# Editing a nanobody against a DUF3775 domain-containing protein

The target was a DUF3775 domain-containing protein from Pseudomonadota.

Target sequence: MLDISNAKIAQVIMLSREGKMAEGQLHGFIANLNEDEQASLVAVMWIGREDFDPEDLAEAKRTALAEASAPTEEYLSNQPLLADYLESGLDALGVDVTEAEADVMRR

Starting nanobody, numbered sequentially along the chain: QLQLVESGGGLVQAGGSLRLSCTASGSTIEMGWFRQGPGKEREFVAVISIRLGNTYYVDSVKGRFTISRDNAKNTLYLQMNSLKSEDTAVYYCAAASRGPSFYYDYWGKGTRVTVSS

Folding the sequences together gives this model.
């Protein structure tokens, strides 16, 4: 299971899509996640990128924890397709991306 | 292991066009272009997801450069239009293969693009 809420993943997606204007906010938001939340976020992105199949979520999370060579916020904020991969990964995991993103988009 | 071979660089006048190619010897999940100008650090230019087809460009090339891929030939392209002297650089093809990698693992040797005024 994911150790991060749908709302937090949706927030990352929306910040990533805002580009350079939100880069500091994206970086800070990810940096303030705990280690298990960060590993879930990386794992969802890797599933969306097809580094892992969705049934291998536990292995993806373990690998993200074990093989981190840089802070997660640095790794993820430098991924130009982060939002696209997160959405694709959530879809592959059967998580409803539309509702989470709509909630975040409200002003 | 995975080899990337760039081609298509050359000398072109400002306002002109050039098309770069990069052929990969094996399967990739994401491919991109980077460039390094004289006395500068290597910078990101454009990327394409092989599965999703989504693309992303650095702001300085949006509307001028187009990244694309021919899946049958396993070849990545960068169409560069309206070239400026600032686009002068060695252009590198980069790729990720399936597997949990935190960085692009594979890089070509680069192809030189010179834009003259």

All structures and binding effects described here were computed, not measured.

## Design 1

The binder edits Ser49 to Ala and Asn54 to Ser were predicted to enhance affinity, and this design became the incumbent. Ala49 still lay against target Tyr85, and Ser54 kept the hydrogen bond to target Asp84. Smaller side chains apparently sufficed, but the unchanged contacts did not explain the gain.

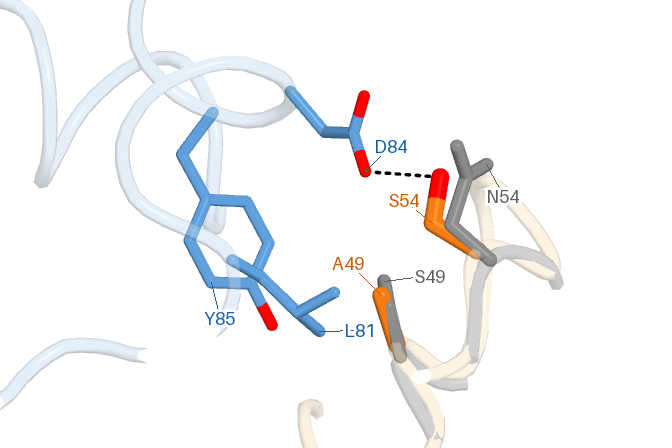
Ser49 to Ala and Asn54 to Ser, with old side chains gray, new ones orange, and target Leu81, Asp84 and Tyr85 blue. In every panel, a dashed line is a polar contact in that particular model; a bond that most other predictions lack is treated as absent in the text.

## Design 2

Ile29 to Tyr, Leu52 to Gly and Arg98 to Ser appeared to impair predicted binding severely and were discarded. The variant could not be placed reliably. In the incumbent, Ile29 had touched target Arg49 and Asp51, Leu52 had covered target Asp84, Tyr85 and Ser88, and Arg98 had formed a salt bridge with target Asp53. Disturbing all three patches may have removed too much support.

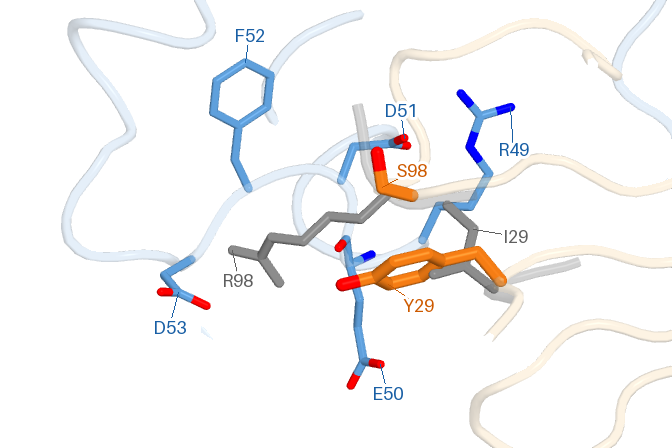
Ile29 to Tyr and Arg98 to Ser, overlaid on the earlier pose beside target Arg49 through Asp53.

## Design 3

Ile29 to Thr, Arg51 to Ser and Phe102 to Tyr made a predicted tighter binder and were carried forward. Thr29 added hydrogen bonds to target Arg49 and Asp51. Ser51 replaced a salt bridge to target Glu50 with a hydrogen bond and gave up the bond to target Ser88, while Tyr102 stayed against target Ala68 and Tyr75. The combined gain came despite further losses, including binder Arg98's salt bridge.

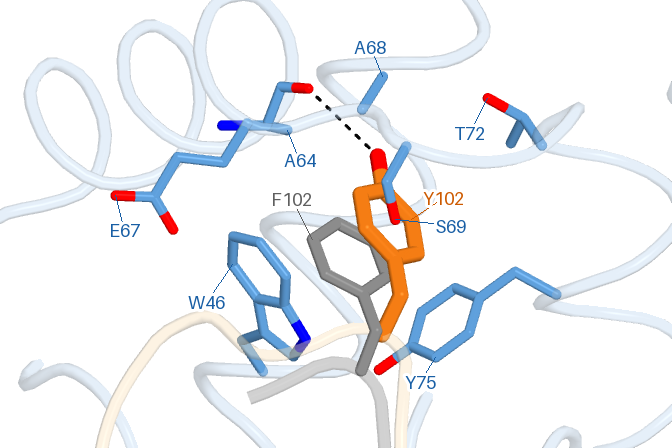
Phe102 to Tyr among target Trp46, Glu67, Ala68 and Tyr75.

## Design 4

With Glu30 to Tyr and Tyr102 to Trp, computed binding came out far weaker than for the incumbent, which stood. No dependable binding geometry emerged. Glu30 had hydrogen-bonded to target Tyr85, and Tyr102 had rested on target Ala68 and Tyr75. Either larger side chain might have crowded its site.

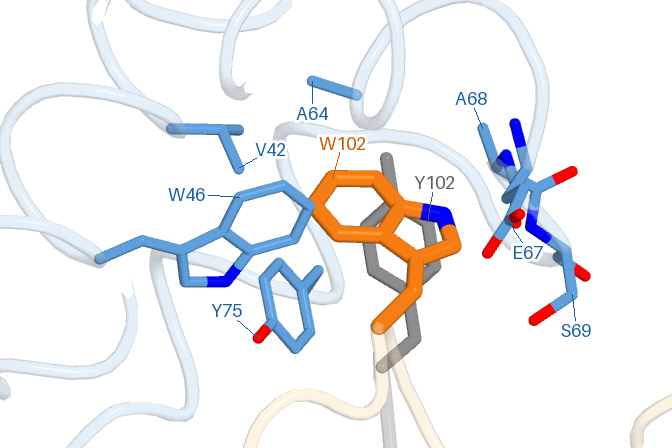
Tyr102 to Trp near target Val42, Trp46, Ala68 and Tyr75.

## Design 5

Leu52 to Lys was predicted to reduce affinity and was dropped. Leucine had lain across Asp84 and Ser88 on a target helix, whereas lysine only hydrogen-bonded to Ser88. Binder Ser54 also lost its hold on target Asp84. Despite the nearby acid, nonpolar packing seemed more useful here than a flexible positive charge.

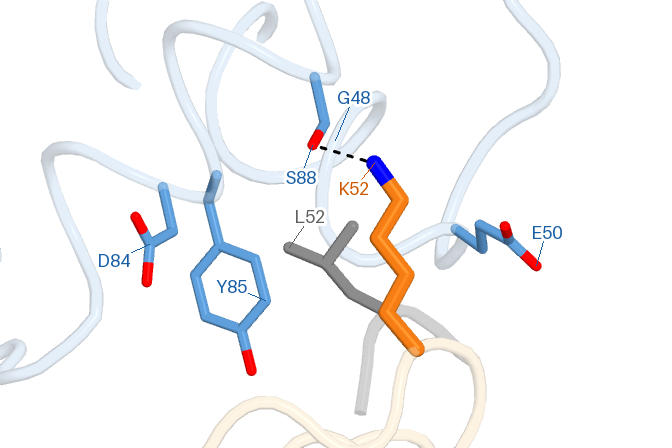
Leu52 to Lys beside target Glu50, Asp84, Tyr85 and Ser88.

## Design 6

Glu30 to Trp and Ile48 to Trp appeared to impair modelled binding greatly, and neither was kept. Trp30 reached target Gln79 and Pro80, but Trp48 found no lasting partner. The binder shifted, breaking Ser51's hydrogen bond to target Glu50 and bringing its own Glu41 near target Glu23. That displacement and the likely charge repulsion may have outweighed the new contacts.

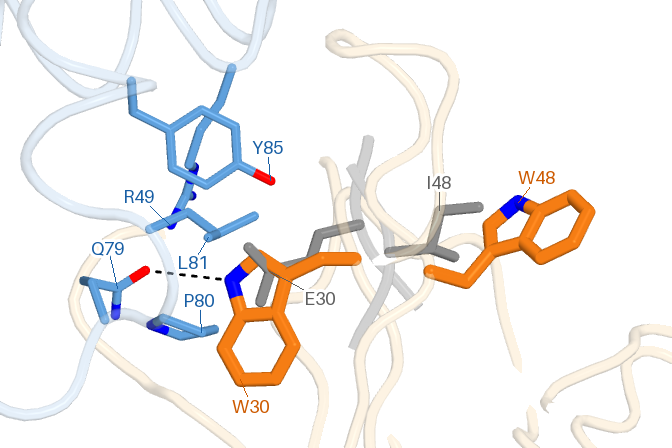
Glu30 to Trp and Ile48 to Trp with target Gln79, Pro80, Leu81 and Tyr85.

## Design 7

Thr29 to Val and Ser54 to Gly made the binder much looser in the prediction, so the incumbent remained. Valine resembles threonine in shape but lacks its hydroxyl, and the hydrogen bonds to target Arg49 and Asp51 disappeared. Gly54 likewise lost the bond to target Asp84. These polar losses probably outweighed the return of binder Arg98's salt bridge.

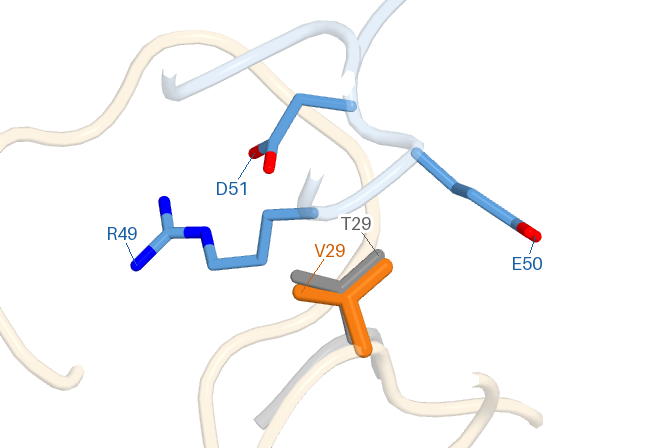
Thr29 to Val beside target Arg49, Glu50 and Asp51.

## Design 8

With Ala49 to Tyr, Tyr56 to Val and Tyr102 to Leu, predicted binding came out far weaker, and the edits were set aside. The complex was too uncertain to interpret. The edits removed rings that had met target Pro80 and Tyr75 and added bulk where alanine had met target Tyr85. Any of these changes could have contributed.

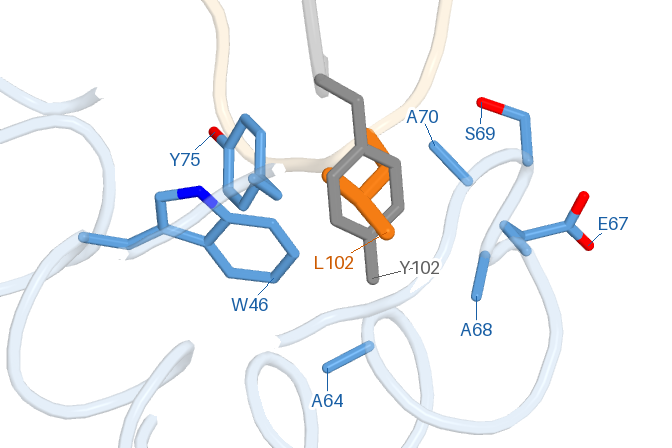
Tyr102 to Leu near target Trp46, Ala68 and Tyr75.

## Design 9

Ser51 to Asn and Leu52 to Tyr were predicted to reduce affinity sharply and were rejected. Asn51 still touched target Glu50 but no longer hydrogen-bonded to it. Tyr52 kept leucine's partners, while binder Ser54 lost its packing against target Asp84. The larger pair may have fitted poorly, and new backbone bonds from binder Pro100 to target Ser69 did not compensate.

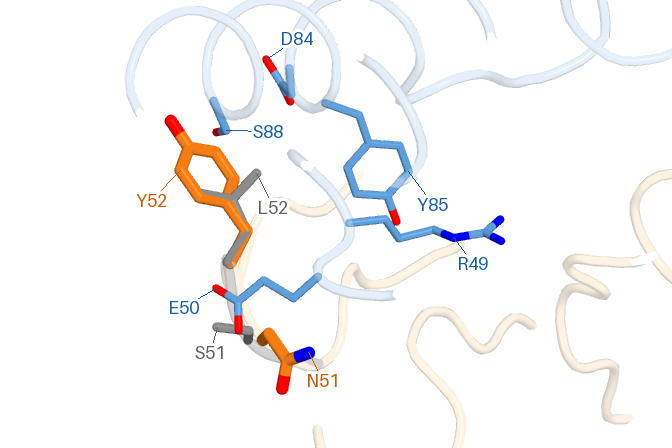
Ser51 to Asn and Leu52 to Tyr with target Glu50, Asp84 and Ser88.

## Design 10

Pro100 to Thr appeared to leave predicted binding about the same and was not adopted. Proline had rested on target Trp46 and Thr63, which threonine only grazed. Meanwhile, binder Glu30 reached target Arg49 and binder Arg98 regained its salt bridge, possibly balancing the loss.

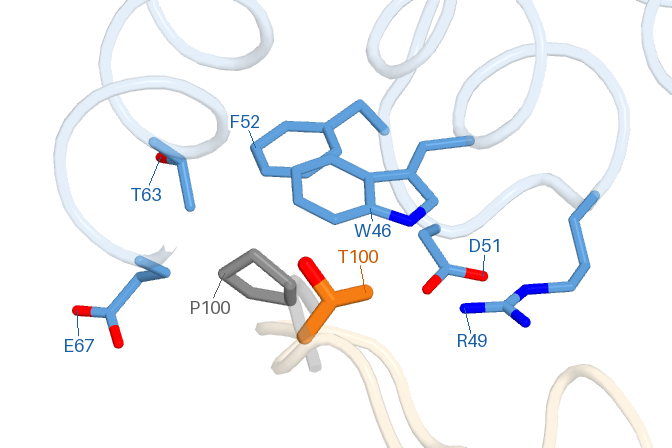
Pro100 to Thr near target Trp46, Phe52, Thr63 and Glu67.

## Design 11

Thr29 to Ile, a reversion, made a predicted looser binder, so threonine stayed. Isoleucine touched target Arg49 but lost the hydrogen bonds to it and to target Asp51. As with valine, binder Arg98 recovered its salt bridge without rescuing the design. This isolated edit suggested that the hydroxyl mattered beside the charged target pair.

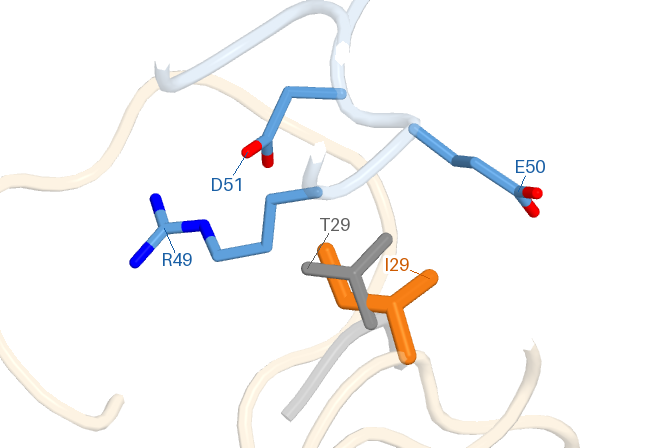
Thr29 to Ile beside target Arg49, Glu50 and Asp51.

## Design 12

With Tyr56 to Leu, computed binding came out far weaker than for the incumbent, and tyrosine was retained. Both side chains touched target Pro80, and the binder even gained contacts elsewhere, so the contacts did not explain the drop. Aromatic rings often stack favorably on proline, which leucine may have been unable to match.

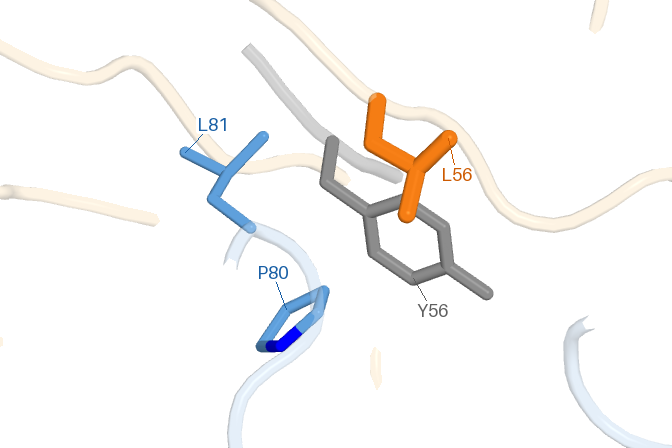
Tyr56 to Leu next to target Pro80 and Leu81.

## Design 13

Glu30 to Lys and Pro100 to Ala were predicted to be strongly affinity-reducing and were discarded. No trustworthy placement was obtained. Because position 100 had tolerated threonine, suspicion fell on the charge reversal, which removed the carboxylate that had bonded to target Tyr85. That edit was not tested alone, however.

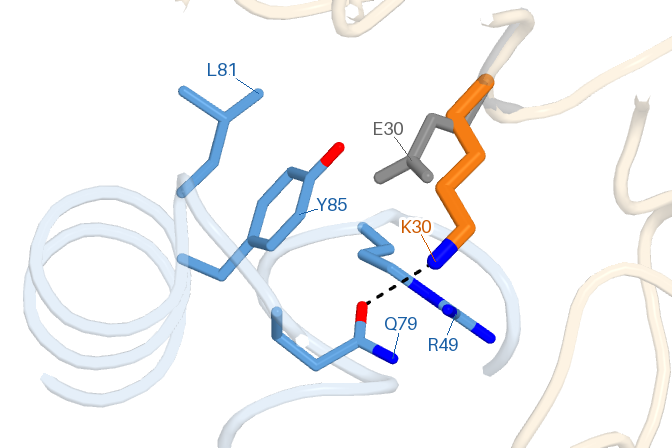
Glu30 to Lys near target Arg49, Gln79, Leu81 and Tyr85.

## Design 14

Ala96 to Ile and Ser101 to Leu appeared to improve modelled binding, giving a new incumbent. Ile96 pressed against target Arg49, which alanine had scarcely reached, and the backbone hydrogen bond at binder position 101 moved from target Tyr75 to Arg49. Binder Arg98 again engaged target Asp53 and the Glu50 backbone. The larger nonpolar side chains may together have seated this binder loop better.

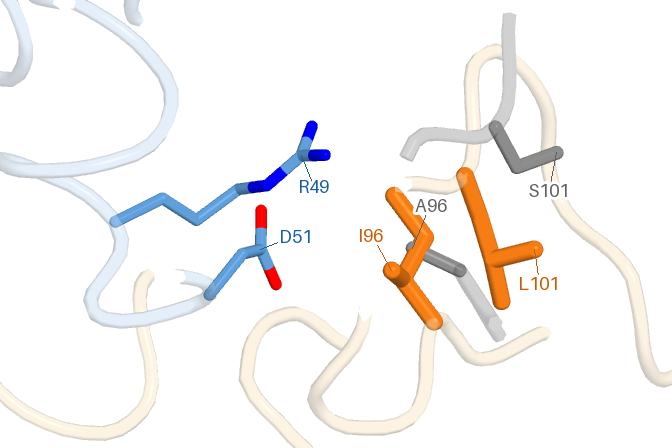
Ala96 to Ile and Ser101 to Leu with target Arg49 and Asp51.

## Design 15

Pro100 to Gly made the binder tighter in the prediction and was carried forward. Neither residue held a steady target contact in this background, but binder Arg98 gained a hydrogen bond to the backbone of target Asp51. The benefit was probably indirect, with glycine permitting a loop shape that proline had restricted.

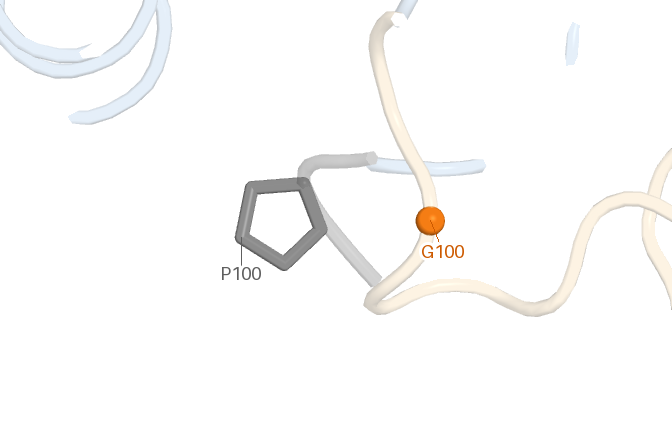
Pro100 to Gly, with the old binder overlaid on the new pose and no target residue near enough to draw.

## Design 16

With Ser54 to Lys and Tyr56 to Ile, predicted binding came out weaker, leaving the incumbent in place. Lys54 touched target Leu81 and Asp84 but lost serine's hydrogen bond without forming a salt bridge. Ile56 met target Pro80 and Leu81. The added packing apparently could not make up for losing the hydroxyl bond, the aromatic ring or both.

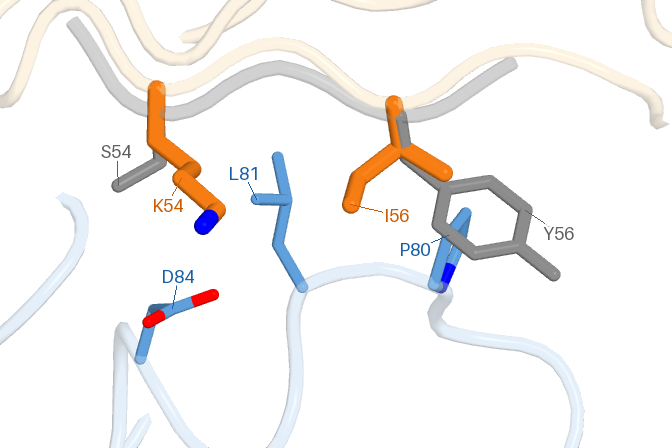
Ser54 to Lys and Tyr56 to Ile beside target Pro80, Leu81 and Asp84.

## Design 17

Tyr56 to Asp, Arg98 to Gln and Tyr102 to Leu were predicted to reduce affinity and were not kept. Asp56 still touched target Pro80, but neutral Gln98 lost the salt bridge to target Asp53. Tyr102 had nestled among target Val42, Trp46, Ala64, Glu67, Ala68 and Tyr75, hydrogen-bonding to the Ala64 backbone, whereas leucine held no stable contact. The cost of each edit could not be separated.

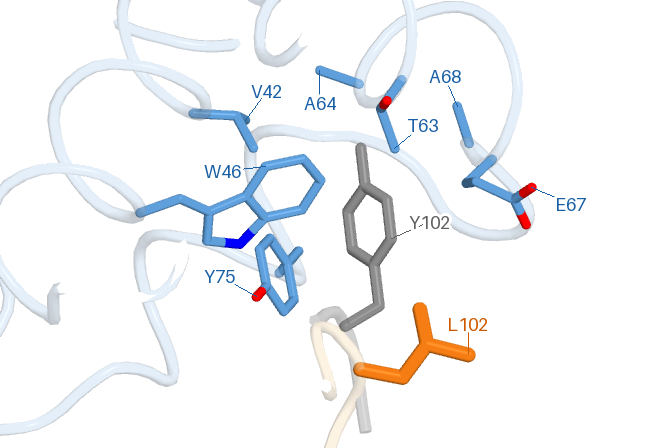
Tyr102 to Leu among target Val42, Trp46, Ala64, Ala68 and Tyr75.

## The final design and what the target favored

Design 15 was the best overall, with a confidently modelled interface and far better predicted binding than the start. It carried Ile29 to Thr, Ser49 to Ala, Arg51 to Ser, Asn54 to Ser, Ala96 to Ile, Pro100 to Gly, Ser101 to Leu and Phe102 to Tyr.

Final sequence: QLQLVESGGGLVQAGGSLRLSCTASGSTTEMGWFRQGPGKEREFVAVIAISLGSTYYVDSVKGRFTISRDNAKNTLYLQMNSLKSEDTAVYYCAAISRGGLYYYDYWGKGTRVTVSS

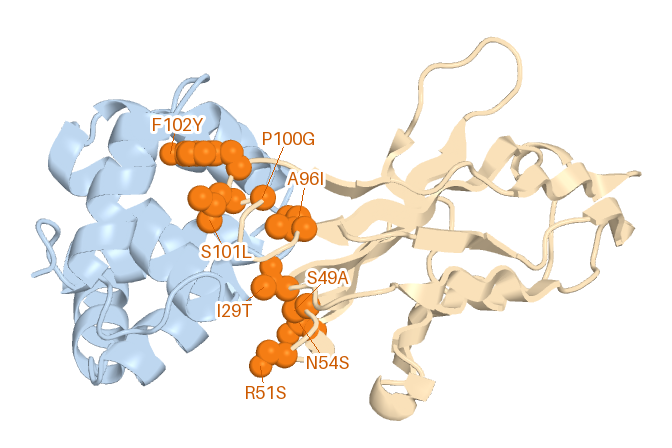
The final complex, with the target pale blue, the binder pale orange and side chains that differ from the start as orange spheres.

The predictions favored small hydroxyl side chains facing the target's charges: binder Thr29 at target Arg49 and Asp51, Ser51 at target Glu50, and Ser54 at target Asp84. Only the first was tested in isolation. Single edits also supported nonpolar Leu52 against the target helix, aromatic Tyr56 on target Pro80 and flexible Gly100 in the binder loop.

Combined edits gave less direct support to binder Glu30 and a small residue at position 49 beside target Tyr85, to nonpolar Ile96 and Leu101 near target Arg49, and to Tyr102 in the pocket around target Trp46 and Tyr75. Binder Arg98 paired with target Asp53, although that salt bridge did not by itself ensure a gain. The predictions disfavored removing the hydroxyl at binder position 29 or the ring at 56, along with designs carrying lysine at 30, 52 or 54, bulky aromatics at 29, 30, 48, 49 or 52, or leucine or tryptophan at 102.